# Fitting a nanobody around a tyrosine on a DUF2325 protein

A tyrosine on a β-strand is the landmark of this binding site, offering an aromatic ring to pack against and a backbone open to hydrogen bonding. It belongs to our target, a DUF2325 domain-containing protein from Paenibacillaceae. All structures and binding effects here are computed predictions, not experimental findings.

Target sequence: MKLGAQDGKIKKTMTSYQLGHTGGERMKTIAVIGGSQKQTLERLARKQGCSIIFHSGKTGKKREKEFLPILRKADCVVIMAGALNHPSMWTVREVAEKLGKPIVYHQGFGATGALQKGAALIN

Starting nanobody: QVQLQESGGGLVQAGGSLRLSCAVSGIIVSDYLNYWYRQAPGKQRELVAIILDNGRPHYADSAKGRFTISRDNTKNTVYLQMDNLKPEDTAVYYCNADSPPGDYWGQGTQVTVSS

Structure prediction before any mutation:
């Protein structure tokens, strides 16, 4: 809910400041690419006051077309490195770079670690 | 052979400071995302800080404002400056360099903060 760039940082925003959670901006969104843990990620993200956009990483031949709208909505990107093939990983990296979105990798087990990394990037 | 070796841990009184170092050989540290994690007894390992390959730092809430991650590319070394230390910062601290397929860890260095 931000005013246009002509005003710079001037704000005129609705009730997001009144949620008492983050520093006066809308809820930040973490894209998690790879794996199958959508519901777990969404549940954990709700507890932490951020939102998740999940994609399994499985695509047809038009990878960029599938990833672009997801990454455009996100504030950062977490790649589940053990669950994403190399062509999809390269495509996600390329799209994130074009959009100026920070990216991290999660090699470890579990959705909690992935979210910790995503939260640090948007913090 | 890739090696990450942490140093700089020890015993410090609350309110004090420590500087951890992660000396890296076998890879170029700036080609990787670099992390500090910590693990206290009976707890799961948790993220402390990230420095991206472009040099931008990011922090977990528990570290923000007190800890500073940095990297010296000429020494191939990652640092964690820890200020205003608290007893709850007591843990083994690990450095990690990750850019798939490479995922490398140090053995850890103990930090103990006494009251």
């Amino acid at each position: 809910m931000k005013l246009g760039a002509q005003d710079g940082k001037i704000k005129k925003t609705m009730t997001s400041y009144q949620l008492g959670h983050t520093g006066g901006e809308r809820m930040k969104t973490i894209a998690v690419i790879g794996g199958s843990q959508k519901q777990t990620l969404e549940r954990l993200a709700r507890k932490q006051g951020c939102s998740i956009i999940f994609h399994s990483g499985k695509t047809g031949k038009k990878r960029e077309k599938e990833f672009l709208p997801i990454l455009r909505k996100a504030d950062c990107v977490v790649i589940m490195a053990g669950a994403l093939n190399h062509p999809s990983m390269w495509t996600v990296r390329e799209v994130a770079e074009k959009l100026g979105k920070p990216i991290v990798y999660h090699q470890g087990f579990g959705a909690t670690g992935a979210l910790q990394k995503g939260a640090a990037l948007i913090n | 052979q890739v090696q990450l070796q942490e140093s700089g841990g020890g015993l410090v009184q609350a309110g004090g400071s420590l500087r951890l170092s992660c000396a890296v050989s076998g890879i170029i540290v700036s080609d990787y995302l670099n992390y500090w994690y910590r693990q206290a007894p009976g707890k799961q390992r948790e993220l402390v800080a990230i420095i991206l390959d472009n040099g931008r730092p990011h922090y977990a809430d528990s570290a923000k404002g007190r800890f500073t991650i940095s990297r010296d590319n000429t020494k191939n070394t990652v640092y964690l400056q820890m200020d205003n230390l608290k007893p709850e910062d007591t843990a083994v601290y690990y450095c990690n360099a990750d850019s798939p397929p490479g995922d490398y860890w140090g053995q850890g260095t103990q930090v103990t903060v006494s009251s």

Numbering runs sequentially along each chain rather than following an antibody scheme. The landmark is target Y105. At the start, the binder's CDR1 loop lies against its strand, CDR3 reaches target M89 and Q107, and CDR2 and the framework meet the target's last helix and terminal N123.

Each round mutates the best binder so far, called the parent.

## Round 1

What do I50→K and Y59→M do in CDR2?

Result: The pair is predicted to weaken binding sharply. In the parent, I50 rests against target V104 and the Y59 backbone hydrogen-bonds to target N123. The variant has no reliable pose. Putting a charge in a hydrophobic contact is a plausible cause, though neither mutation is tested alone.

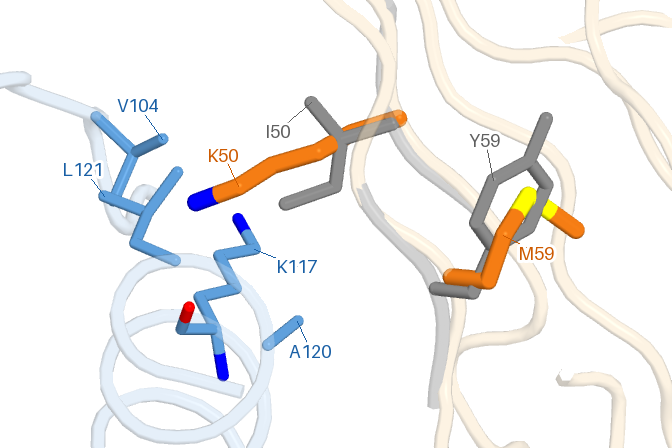
I50→K and Y59→M overlaid on the parent's pose, with old side chains gray, new ones orange, and target V104, K117, A120 and L121 blue. The close-ups each come from a single predicted structure, whose polar contacts are dashed; the discussion ignores those that don't recur across predictions.

## Round 2

How does L52→F, also in CDR2, fare?

Result: It is far inferior by the score. L52 meets target L121, leucine against leucine, and with phenylalanine the binder cannot be placed confidently. Both side chains are hydrophobic, so the problem may be the ring's size or shape.

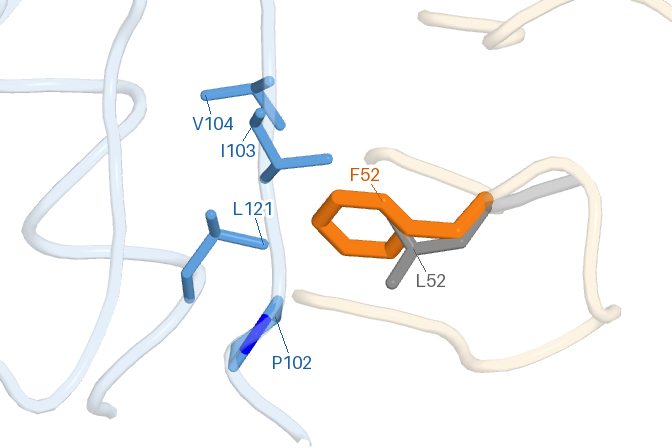
L52→F overlaid on the parent's pose, near target P102, I103, V104 and L121.

## Round 3

What if L33→F, Y35→F, L52→Y and D98→K alter all three CDRs?

Result: Predicted binding weakens greatly, and no dependable pose emerges. The parent's L33 lies against target V104 and Y105, while Y35 and D98 hydrogen-bond to the target's Y105 backbone and Q107, respectively. Removing a hydroxyl, reversing a charge or enlarging either leucine could each contribute.

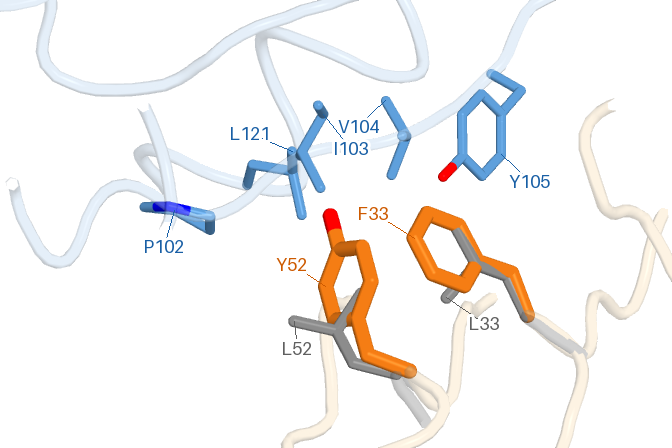
L33→F and L52→Y overlaid on the parent's pose, near target V104, Y105 and L121.

## Round 4

What comes of P101→T in CDR3?

Result: This mutation is predicted to strengthen binding, and the variant becomes the parent. P101 has no consistent target contact, and threonine only grazes target H86.

The larger changes lie elsewhere. Binder D98 trades its hydrogen bond to target Q107 for a salt bridge with target K117, and the binder's S99 backbone takes up Q107. Binder Y35 and Y37 lose their hydrogen bonds to the target. Removing a rigid proline probably lets the loop settle differently.

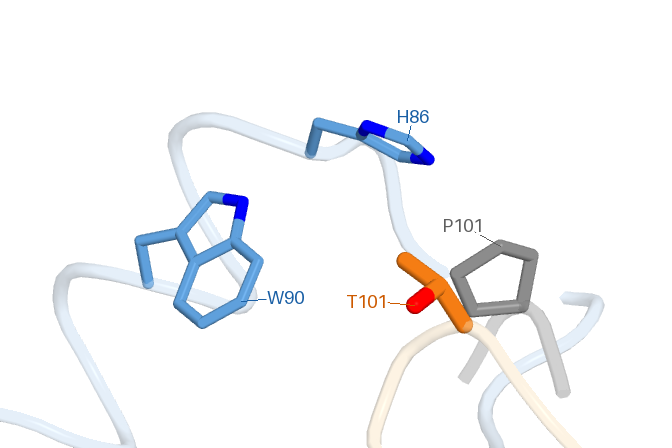
P101→T with target H86 and W90.

## Round 5

What does H58→M do in CDR2?

Result: By the score, it is far inferior. H58 sits against target A120 and L121 and hydrogen-bonds to their backbone, whereas the methionine variant finds no convincing pose. A flexible chain may be a poor substitute for a flat, polar ring at this helix end.

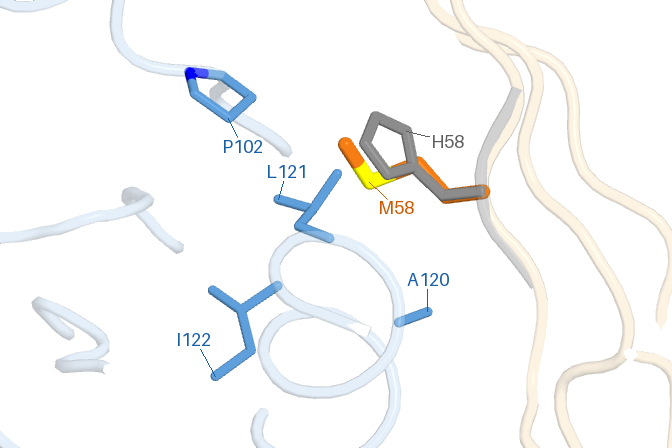
H58→M overlaid on the parent's pose, near target P102, A120 and L121.

## Round 6

How do L33→F, Y35→F, L52→E and S99→A combine?

Result: They are predicted to weaken binding severely, leaving the pose uncertain. Glutamate brings a charge to where L52 meets hydrophobic target L121, which could be costly. The two CDR1 phenylalanines recur from round 3, however, so they are suspects too.

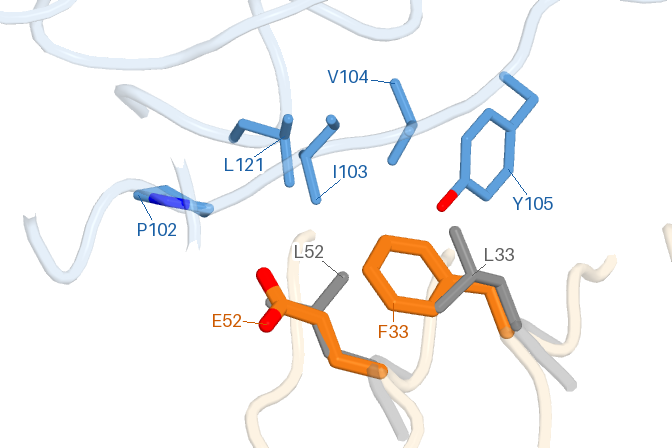
L33→F and L52→E overlaid on the parent's pose, near target V104, Y105 and L121.

## Round 7

What happens with I50→A, H58→Q and Y59→H in CDR2, plus P100→Y in CDR3?

Result: The combination is far inferior by the score and has no trustworthy pose. In the parent, I50 and H58 both touch target A120, while P100 meets target M89, W90 and Y105. Shrinking I50 and removing the H58 ring may loosen the hold on the helix, but the four effects cannot be separated.

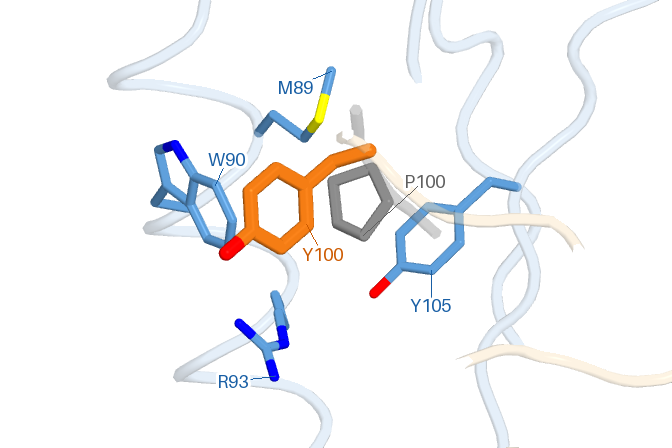
P100→Y overlaid on the parent's pose, near target M89, W90, R93 and Y105.

## Round 8

What happens with P100→Y and G102→D in CDR3?

Result: The pair is superior by the score, and both mutations carry forward. Y100 keeps proline's contacts with target M89 and Y105, gives up target W90, and adds target A81 and H86. It also hydrogen-bonds to the backbone of target L84. Binder position 102 only brushes target Q107, before and after.

Tyrosine looks like the main contributor, with a broad ring for packing and a hydroxyl at its tip, though it is not isolated here. Its companions in round 7 may have masked a benefit.

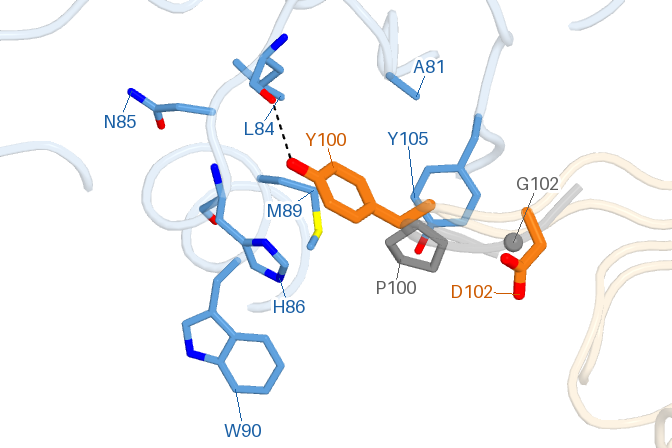
P100→Y and G102→D with target A81, L84, H86, M89 and Y105.

## Round 9

Where do Y35→H in CDR1 and Y59→R in CDR2 lead?

Result: Binding is predicted to weaken markedly. The smaller H35 scarcely reaches target K117, against which tyrosine packs. R59 keeps the backbone hydrogen bond to target N123, but binder K64 loses its hold on that residue, and I50 shifts from target A120 to V104. The looser contacts at target K117 and N123 could both matter.

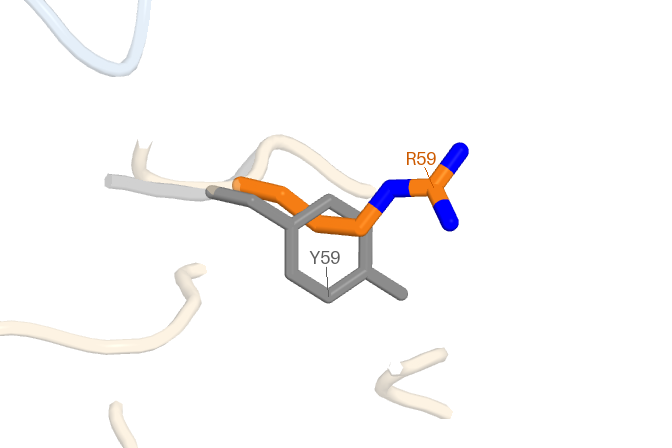
Y59→R, with no target residue near enough to draw.

## Round 10

What is the effect of L33→T, D53→E, H58→Y and D98→S, spread across the CDRs?

Result: Together they are predicted to strengthen binding, and all four enter the parent. Y58 gives up histidine's hydrogen bonds but still covers target A120 and L121, and now reaches target P102. The binder's Y100 backbone gains a hydrogen bond to target Q107.

Other contacts fade. T33 only skims target V104, S98 cannot keep the salt bridge to target K117, and L52 leaves target L121. Position 53 has no steady contact either way. A larger ring on a hydrophobic patch may outweigh these losses, but the credit belongs to the set.

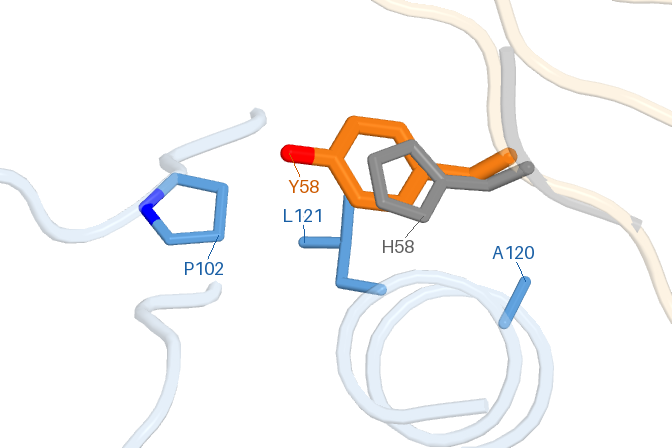
H58→Y with target P102, A120 and L121.

## Round 11

What if two tyrosines become charged, through Y35→R and Y59→D?

Result: The variant is far inferior by the score, with no reliable placement. Y35 lies along target K117, so arginine could bring like charges together. Y59 bonds to target N123 through its backbone, a contact that does not explain any cost of aspartate.

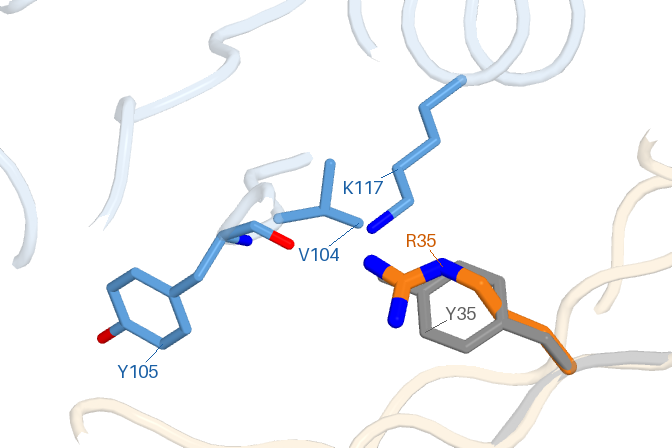
Y35→R overlaid on the parent's pose, near target V104, Y105 and K117.

## Round 12

How does the design respond to S99→I and D103→Q in CDR3?

Result: Predicted binding becomes much weaker, and the binder adopts a different pose. The parent holds target Q107 with the S99 backbone and with packing from D103. Neither replacement keeps a steady target contact. The original side chains may support the loop shape that presents this backbone.

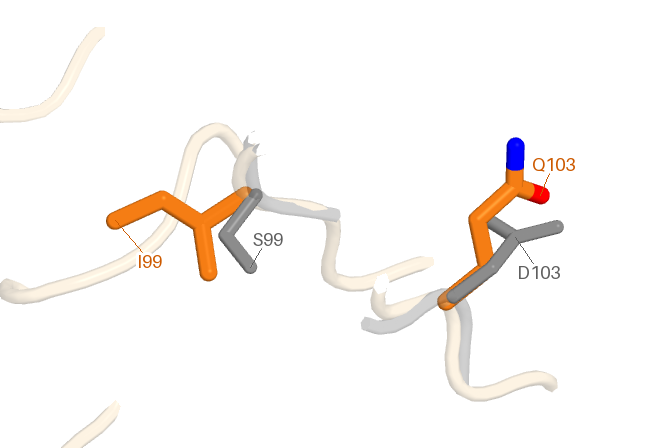
S99→I and D103→Q with the parent overlaid on the new pose and no target residue near enough to draw.

## Round 13

What follows from Y58→F, S99→R, T101→V and D103→T?

Result: These are predicted to weaken binding substantially, and the pose is unresolved. Y58 loses its hydroxyl beside target P102, A120 and L121. The other three mutations replace CDR3 residues that hold or graze target Q107, so the hydroxyl's own importance stays unknown.

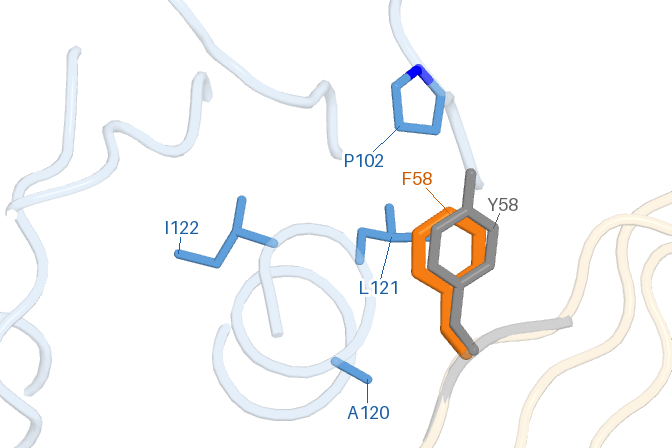
Y58→F overlaid on the parent's pose, near target P102, A120 and L121.

## Round 14

How do Y35→W and D103→P compare with the parent?

Result: They are far inferior by the score, yielding no credible pose. Tryptophan may be too bulky for tyrosine's place against target K117, while proline could constrain CDR3 where D103 meets target Q107.

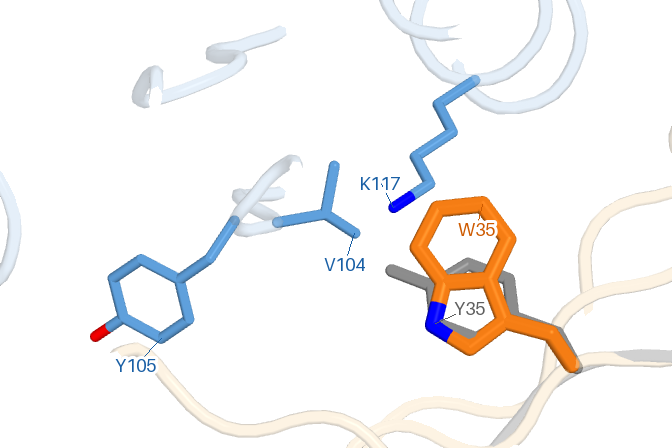
Y35→W overlaid on the parent's pose, near target V104, Y105 and K117.

## Round 15

What do T33→A in CDR1 and Y100→L in CDR3 change?

Result: The pair is predicted to weaken binding. A33 loses a faint contact with target V104. L100 retains target M89, Y105 and the backbone bond to Q107, and picks up target W90. However, it loses target I79, A81 and the hydrogen bond to L84. Binder K64 gains a hydrogen bond to target N123, apparently too little to offset the loss of tyrosine's reach and hydroxyl, though A33 may share the blame.

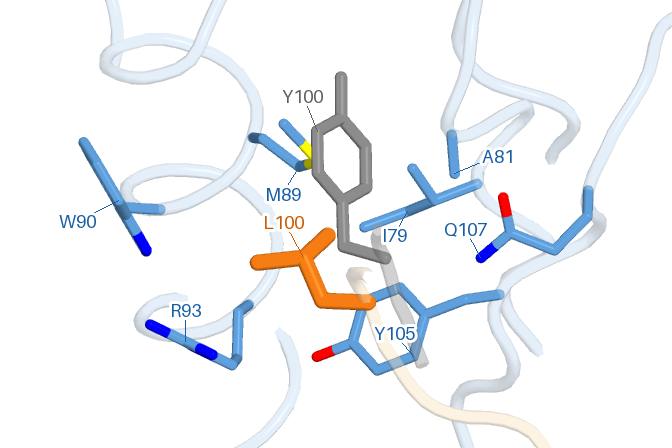
Y100→L with target I79, A81, M89, W90 and Y105.

## Round 16

What about I50→W in CDR2 with T101→V in CDR3?

Result: By the score, this variant is far inferior, and its pose is uncertain. The parent's I50 nestles among target K117, A120 and L121, where tryptophan may not fit. T101 hardly touches target Q107, but valine could still disturb the loop.

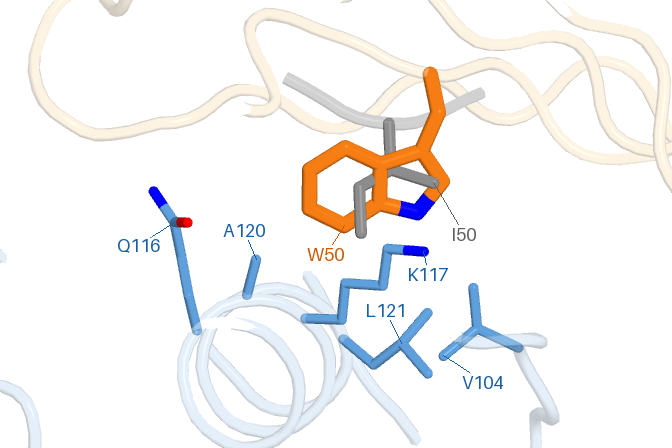
I50→W with target V104, Q116, K117, A120 and L121.

## Round 17

What does I50→R do alone?

Result: It is predicted to weaken binding drastically. Isoleucine's contacts with target K117, A120 and L121 give way to no dependable pose. A long, positive side chain probably suits neither the hydrophobic surface nor the nearby lysine, consistent with round 1.

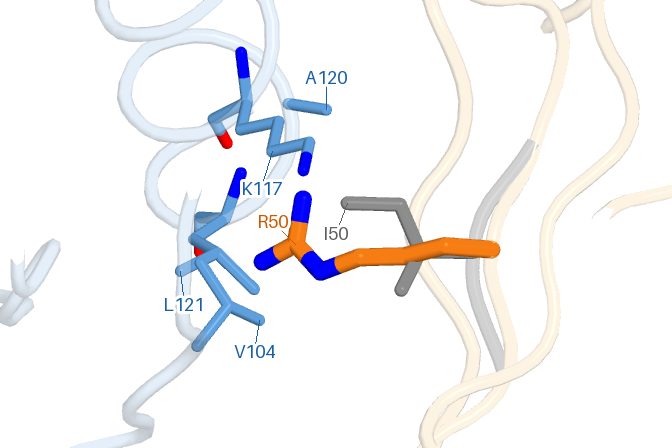
I50→R overlaid on the parent's pose, near target V104, K117, A120 and L121.

## What this target wants

The best design comes from round 10 and is far superior to the start by the score, with a confidently predicted interface. It carries L33→T, D53→E, H58→Y, D98→S, P100→Y, P101→T and G102→D.

Final sequence: QVQLQESGGGLVQAGGSLRLSCAVSGIIVSDYTNYWYRQAPGKQRELVAIILENGRPYYADSAKGRFTISRDNTKNTVYLQMDNLKPEDTAVYYCNASSYTDDYWGQGTQVTVSS

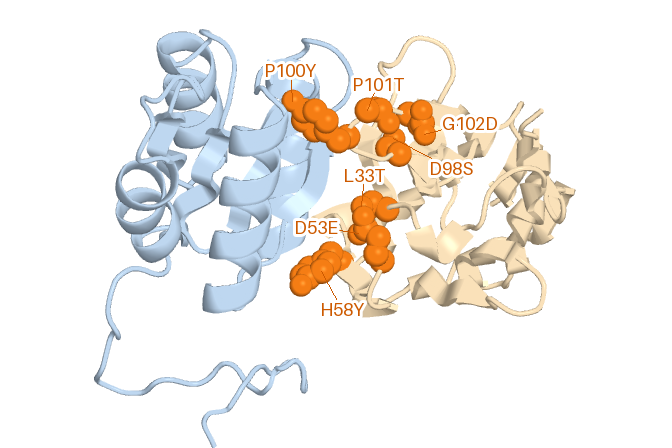
The final complex, with the target pale blue, the binder pale orange and side chains that differ from the start as orange spheres.

The predictions favor tyrosines on two largely hydrophobic patches, although each arrives alongside other mutations. Binder Y100 covers target I79, A81, M89 and Y105 and bonds to the target's L84 backbone. Binder Y58 covers target P102, A120 and L121. Threonine over proline at binder position 101 is the one isolated gain, probably acting through loop shape.

Along the target's last helix, they favor compact hydrophobic I50 and aromatic Y35, supported by framework L47. Polar contacts complete the interface: binder Y59, D61 and K64 hold target N123, while the S99 and Y100 backbones bond to target Q107, with D103 packed alongside.

The clearest things to avoid in the binder are arginine at 50, phenylalanine at 52 and methionine at 58, each predicted to weaken binding sharply on its own. Combined mutations argue more tentatively against other charged or bulky residues at 50 and 52, and for keeping Y35, Y59, S99 and D103.